Mutations in a minibinder against a bacterial DUF3175 protein

The target is a bacterial DUF3175 domain-containing protein.

Target sequence: MTKKDKWSQNVTLKSHALDLEKGVFTWKDPKKIANSLILSAENSTRRKGSIYQSAMSMLSFYINRAGKKLHQEQKDILNKAKDELRKLKEMNNL

Starting binder sequence: MTKKERDQLRMFRAMLKAMRSSAIVEAEKRKFNARKIRQVDAVIAELERLLEAGDPRDLPRINALFSRLIDLMLKPNQ

Backbone model:
Amino acid sequence: MTKKDKWSQNVTLKSHALDLEKGVFTWKDPKKIANSLILSAENSTRRKGSIYQSAMSMLSFYINRAGKKLHQEQKDILNKAKDELRKLKEMNNL
Amino acid sequence: MTKKERDQLRMFRAMLKAMRSSAIVEAEKRKFNARKIRQVDAVIAELERLLEAGDPRDLPRINALFSRLIDLMLKPNQ
Repeated sequence: MTKKDKWSQNVTLKSHALDLEKGVFTWKDPKKIANSLILSAENSTRRKGSIYQSAMSMLSFYINRAGKKLHQEQKDILNKAKDELRKLKEMNNL
Repeated sequence: MTKKERDQLRMFRAMLKAMRSSAIVEAEKRKFNARKIRQVDAVIAELERLLEAGDPRDLPRINALFSRLIDLMLKPNQ
């Protein structure tokens, strides 16, 4: 087993219960991105306001640091994911 | 430790979980060479050590390591 294969296999096995979807920041569906980040944030905190704040912080951090290296299509998708997070927050009165 | 520092550490722990899976996808899609894989692996390992320790004095370094990780994942192979 090559180091690349072992690295991939080990991460999947260790993260199985918490990482339901691989490569969340590369996905093309803004609703799925938002929901996955919410799920990840829930494992970090039980406070509803903190959950949405944490998910938005993760998404904003990634977009800001990736900058020009993101293709415009992916940047647009991630910005739409921010909108989906805001909708989810409003729907839950947060 | 302040509430702000505690919240930042929690956010970065969640971020590391998401980024580990993203790094695997990018490595496969972009065909990272052995050098890039070693660099990514080292950054992830250091993030794991710092976040397990949970020392808020490490927050600037944790921030910088996440920025480096994103840069490594998105730059072409060297």

Nothing here is measured in a lab: the structures and the effect of each mutation are all computed predictions.

Variant 1. The starting binder gets S to F at position 22 in helix 1 and F to L at position 66 in helix 3, and is predicted to bind worse. Originally, S22 grazes target G23, V24 and F25, while F66 rests against target F61. The variant cannot be placed reliably, so crowding at 22 and lost aromatic packing at 66 are only possibilities. The start remains the current lead.

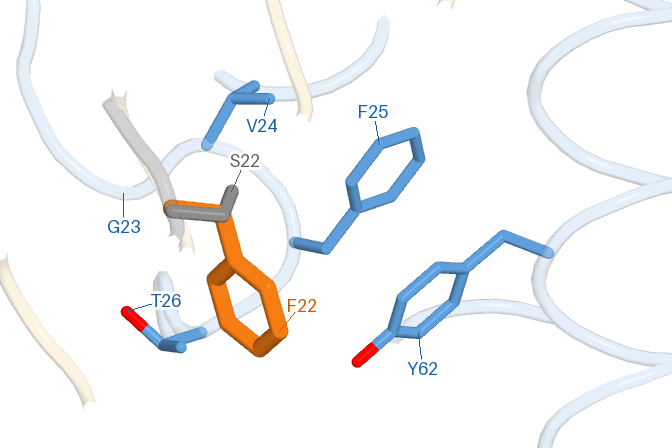
S to F at binder position 22, overlaid on the earlier pose, with the old side chain gray, the new one orange and target G23, V24, F25, T26 and Y62 blue. Dashes in these pictures mark polar contacts in a single prediction; some don't hold up in repeat predictions, and the text doesn't count them.

Variant 2. With M to T at position 15 in helix 1, computed binding goes down. M15 lies against a hydrophobic patch formed by target F25, M58 and Y62. The variant has no dependable bound structure, but a short, polar threonine probably covers that patch poorly. The mutation is dropped.

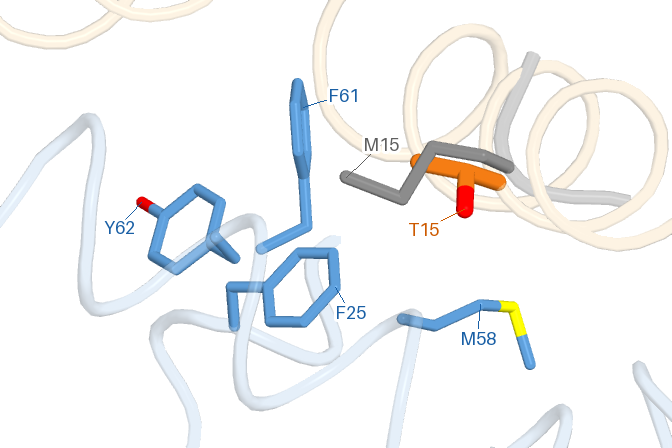
M to T at binder position 15, with target F25, M58, F61 and Y62.

Variant 3. Pairing F to R at position 12 with A to L at position 27, both in helix 1, is computed to be unfavorable. F12 meets target F61, whereas A27 has no consistent partner. Trading an aromatic contact for a charge is a plausible cause, though the variant's placement is uncertain and the two effects cannot be separated. Neither is kept.

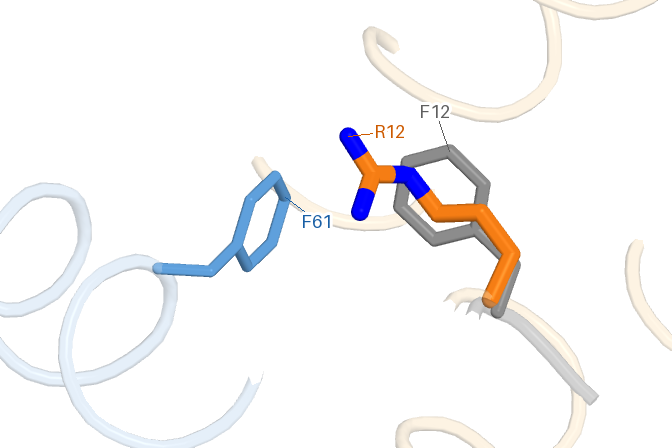
F to R at binder position 12, overlaid on the earlier pose beside target F61.

Variant 4. Helix 1 takes R to D at position 10 and M to F at position 15, and predicted affinity increases greatly. R10 only brushes target S44 and T45, while D10 makes a backbone hydrogen bond to S44 and sits against T45. F15 keeps methionine's three partners and adds target F61. Binder R20 and I37 also gain contact with target W7, and binder I24 with target N10. Removing a positive charge near target R46 and filling the aromatic patch could both contribute. The pair becomes the current lead.

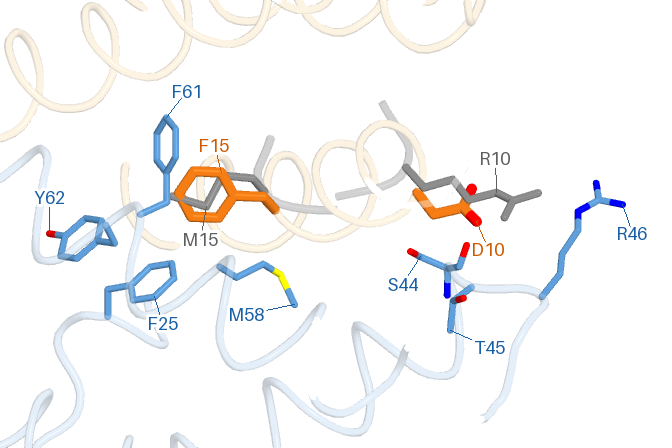
R to D at binder position 10 and M to F at 15, with target F25, S44, T45, R46, M58, F61 and Y62.

Variant 5. F to L at position 12, with V to L at position 40 in helix 2, is predicted to be very harmful. L12 still reaches target F61, but L40 loses valine's contact with target W7. Binder D10, M11 and R20 also slip off target T45, S54 and W7, respectively. Shape seems to matter even in these conservative swaps, though either could be responsible. Both are discarded.

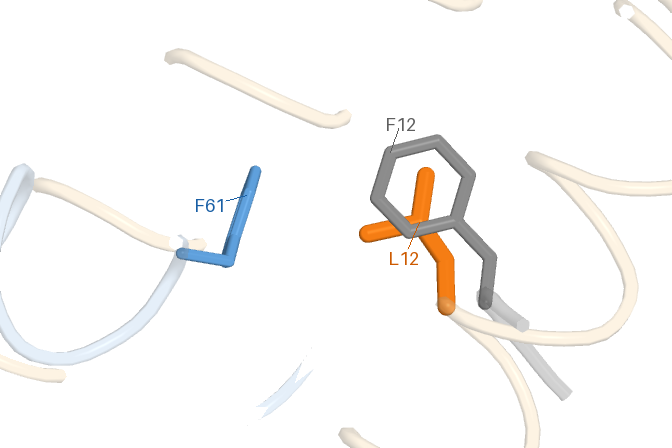
F to L at binder position 12, next to target F61.

Variant 6. K to E at position 3, early in helix 1, is predicted to be helpful. The lysine puts a positive charge beside target R47, while glutamate keeps the packing and forms a salt bridge. Turning repulsion into attraction likely outweighs the costs: binder R6 now approaches the like-charged target R46, and some packing on target W7 and N10 disappears. E3 is carried forward.

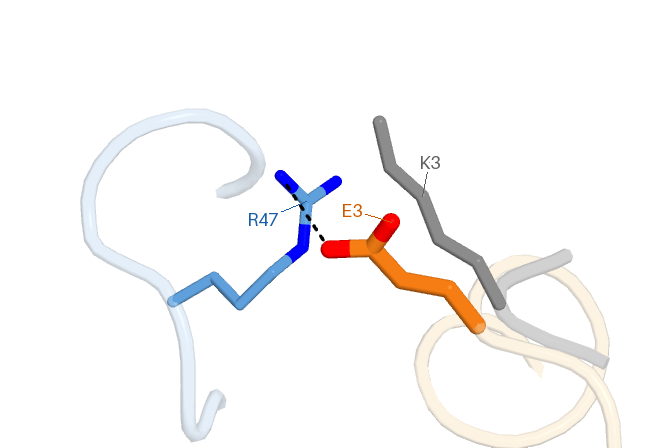
K to E at binder position 3, with target R47.

Variant 7. N to D at position 63 in helix 3 leaves computed binding about the same. Both residues touch target F61, and a hydrogen bond to target R65 becomes a salt bridge. The charge pair may add little because it replaces an existing polar contact and costs more to strip of water. The current lead keeps N63.

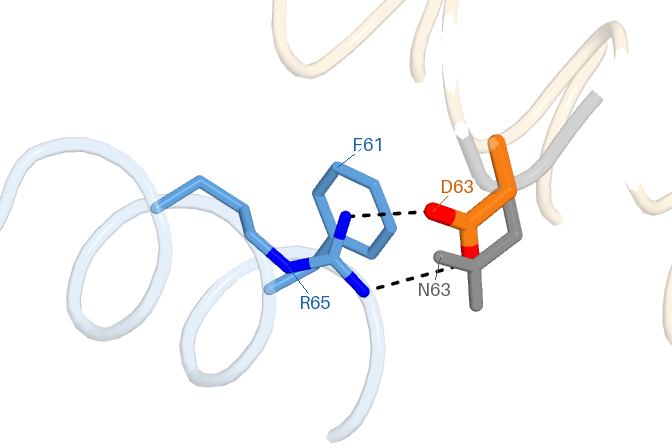
N to D at binder position 63, with target F61 and R65.

Variant 8. R to K at position 13 in helix 1 is computed to be neutral. Either side chain holds a positive charge near target R46, so any repulsion presumably persists. R13 stays.

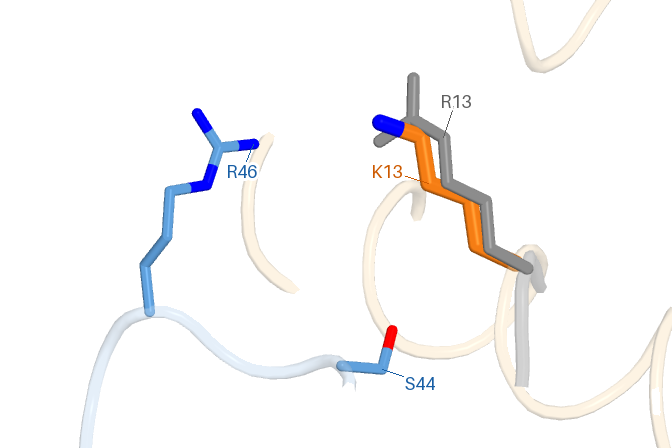
R to K at binder position 13, near target S44 and R46.

Variant 9. After S to Q at position 22, computed binding goes up. Where serine hardly reaches the target, glutamine lies against target G23 and F25 and hydrogen bonds to the backbone of V24 and F25. Its length and amide group appear well matched to this exposed backbone. Binder R20 and A23 also regain contact with target W7. Q22 joins the current lead.

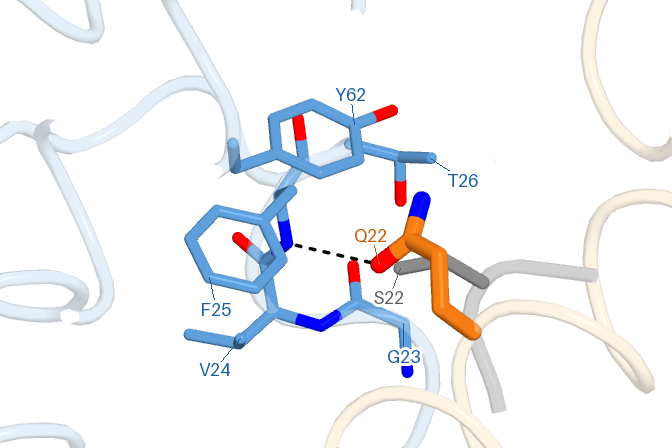
S to Q at binder position 22, with target G23, V24, F25, T26 and Y62.

Variant 10. The variant with V to W at position 25 in helix 1 is predicted to bind far worse. Valine fits against target K22 and G23, while tryptophan leaves K22 and contacts G23 and T26. Binder D10 and R20 lose their backbone hydrogen bonds to target S44 and W7, suggesting that the bulky ring shifts how the helix sits. V25 is retained.

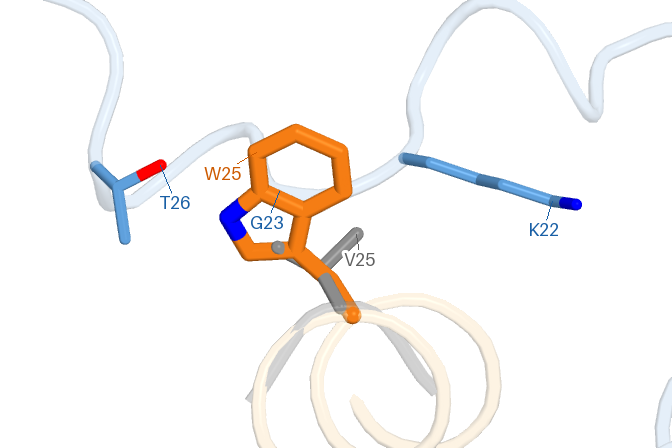
V to W at binder position 25, with target K22, G23 and T26.

Variant 11. Combining R to F at position 20 with Q to W at position 22, both in helix 1, is computed to be strongly unfavorable. R20 forms a salt bridge with target D5 and both touches and hydrogen bonds to target W7, whereas F20 meets only target V11. W22 reaches target G23, T26 and Y62 but lacks glutamine's backbone bonds. Both mutations trade polar contacts for bulk, which may explain the drop, and neither is kept.

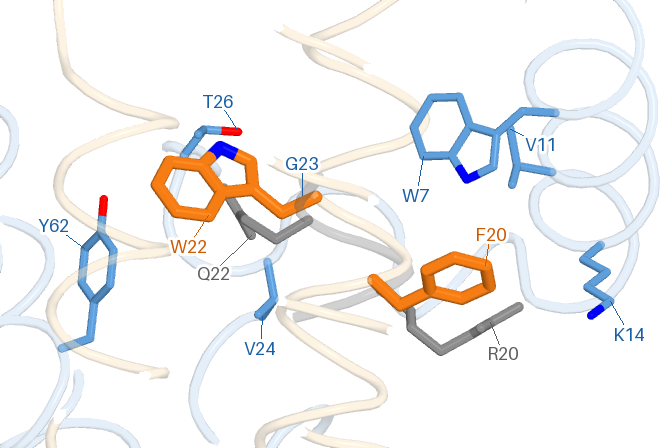
R to F at binder position 20 and Q to W at 22, with target residues including W7, V11, G23, T26 and Y62.

Variant 12. Q to W at position 22 now comes with E to M at position 52 in helix 2, and predicted affinity decreases sharply. W22 again gives up the backbone bonds, and binder S21 loses its own to target G23. E52 only skims target K4, and M52 has no stable contact. Tryptophan, shared with variant 11, is the likelier cause, though it is not tested alone. The current lead stands.

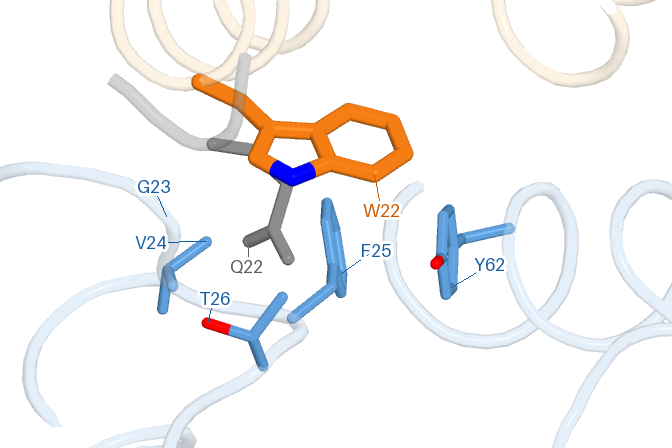
Q to W at binder position 22, with target G23, V24, F25, T26 and Y62.

Variant 13. L to G at position 74, at the end of helix 3, is predicted to be harmless. Leucine leans on target A66 and K69, while glycine scarcely reaches K69, and binder R20 loses its hold on target W7. The lost contacts do not explain the unchanged result, though this edge of the interface may contribute little. With no gain, L74 stays.

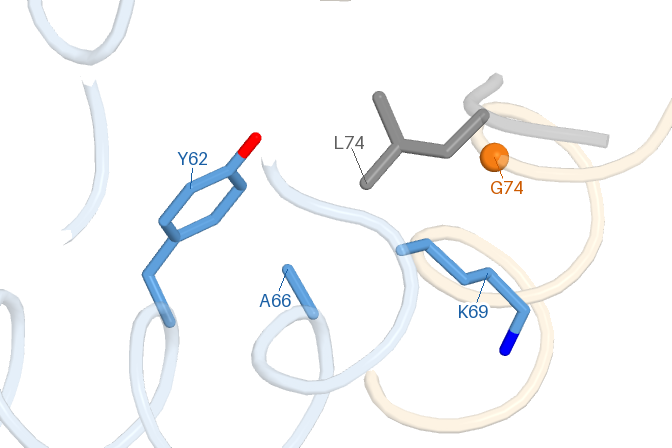
L to G at binder position 74, with target Y62, A66 and K69.

Variant 14. With F to L at position 15, predicted affinity holds roughly steady. Leucine keeps target F25, M58 and Y62 and loses only F61. A sizeable hydrophobic side chain apparently suffices, which also cautions against crediting the ring alone for variant 4. F15 remains in the current lead.

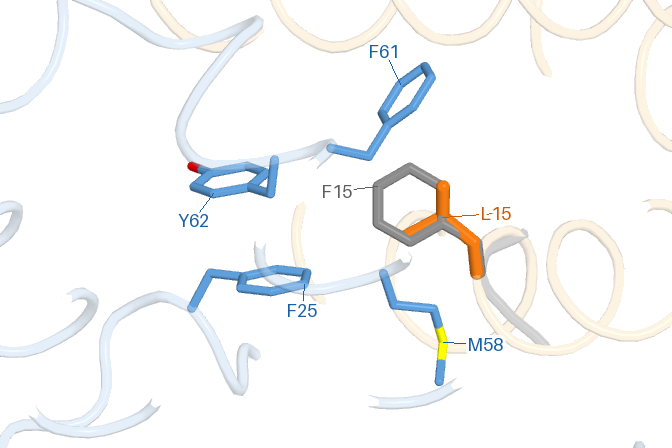
F to L at binder position 15, with target F25, M58, F61 and Y62.

Variant 15. D to R at position 7 in helix 1, plus K to A at position 75 in the tail, is predicted to be harmful. D7 forms a salt bridge with target R47, while R7 merely grazes target S50 and Q53. A75 loses most of lysine's contact with target K69. Reversing the charge beside a basic loop is the more obvious suspect, but the effects are not separated. Both are dropped.

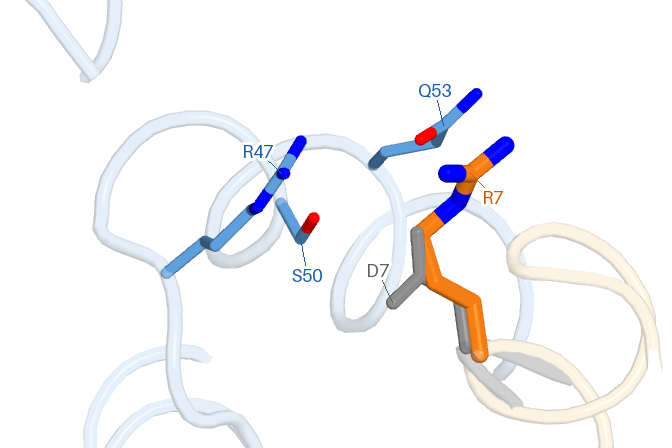
D to R at binder position 7, with target R47, S50 and Q53.

Variant 16. D to S at position 10 makes little difference to computed binding. Serine preserves the backbone hydrogen bond to target S44 but loses the packing against S44 and T45. A negative charge seems unnecessary here, so any benefit at this position in variant 4 may come from removing arginine. D10 is retained.

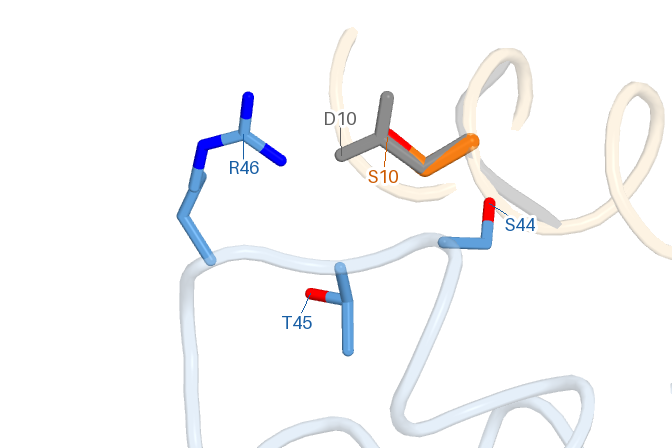
D to S at binder position 10, with target S44, T45 and R46.

Variant 17. Given Q to H at position 22 and S to E at position 67 in helix 3, the design is predicted to bind worse. Histidine touches more target residues and hydrogen bonds to target Y62, but forfeits the backbone bonds to V24 and F25. E67 replaces serine's hydrogen bond to target R65 with a salt bridge, while binder N63 loses its bond to that arginine. The new contacts apparently fail to repay the old, and either mutation could be at fault. Neither is adopted.

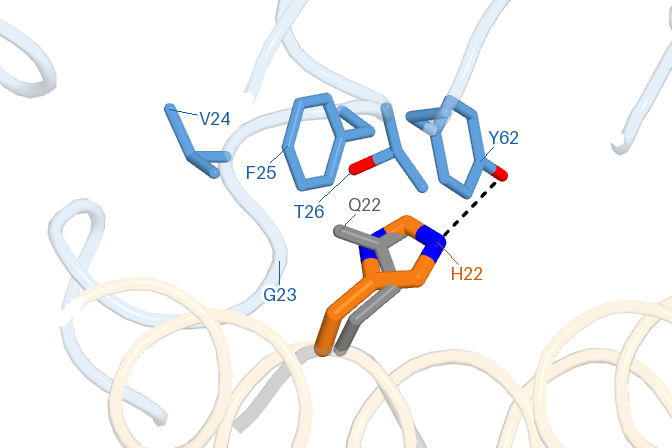
Q to H at binder position 22, with target G23, V24, F25, T26 and Y62.

Variant 18. When E to H at position 3 is paired with E to L at position 48 in helix 2, computed binding goes down steeply. E3 forms a salt bridge with target R47, and E48 lightly touches target K4. The variant has no trustworthy placement, so blaming the loss of acids near these basic residues is an inference. The current lead is unchanged.

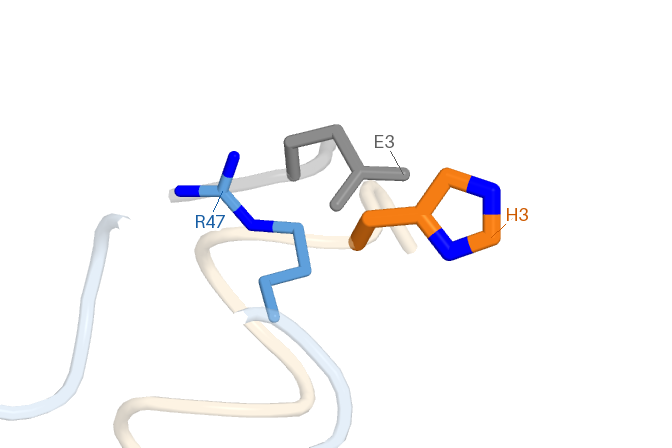
E to H at binder position 3, overlaid on the earlier pose beside target R47.

Variant 19. M to S at position 73 in helix 3 is computed to be roughly neutral. Methionine only brushes target Y62, so serine's lack of contact probably costs little. Binder R20 and A23 also come away from target W7 without evident penalty. M73 stays.

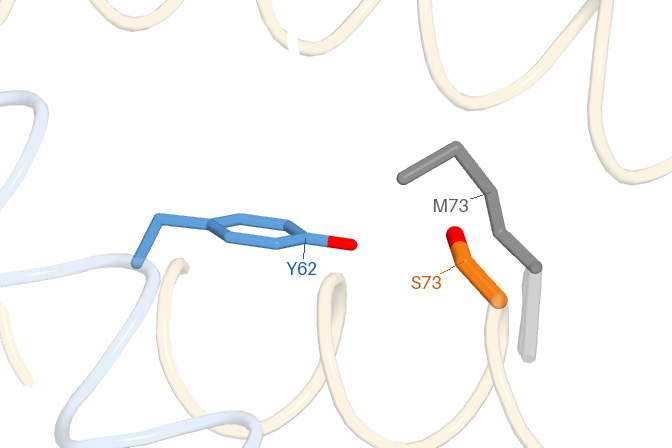
M to S at binder position 73, near target Y62.

The best design overall is variant 9, which is predicted to bind far better than the start and has a confidently modelled interface. It carries K to E at position 3, R to D at position 10, M to F at position 15 and S to Q at position 22.

Final binder sequence: MTEKERDQLDMFRAFLKAMRSQAIVEAEKRKFNARKIRQVDAVIAELERLLEAGDPRDLPRINALFSRLIDLMLKPNQ

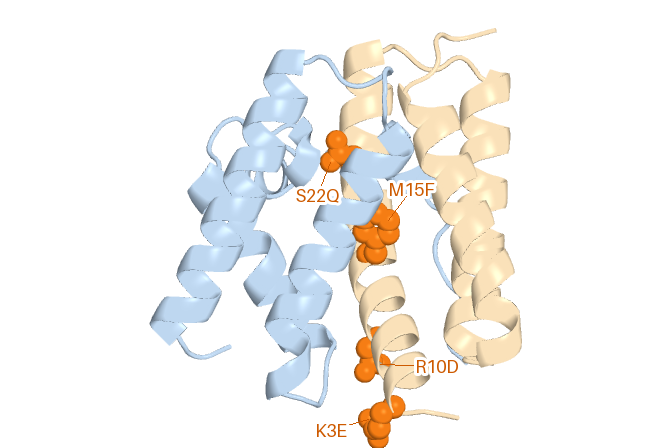
The whole final complex, with the target pale blue, the binder pale orange and side chains that differ from the start as orange spheres.

For this target, the predictions favor a hydrophobic center with well-matched polar contacts around it. Binder M11, F12, A14, F15, M19, F66 and I70 cover the target surface around F25, M58, F61 and Y62. Position 15 suits a large nonpolar residue, with F and L comparable and T worse than M. A second patch, including binder R20, I24, I37 and V40, surrounds target W7, although the R20 contact comes and goes without tracking the outcome.

Near target R47, the predictions favor acids, most clearly at binder position 3 and probably at 7, while position 10 accepts D or S. Along target K22 to F25, they favor glutamine at binder position 22 to bond with the backbone, and a compact valine at 25. Positions 13, 63, 73 and 74 tolerate the single mutations tried, without predicted gain.

The predictions argue against positive charges facing target R47 and against tryptophan at binder position 25. Aromatic rings at 22 and replacements for F12 also look risky, although that evidence comes only from paired mutations.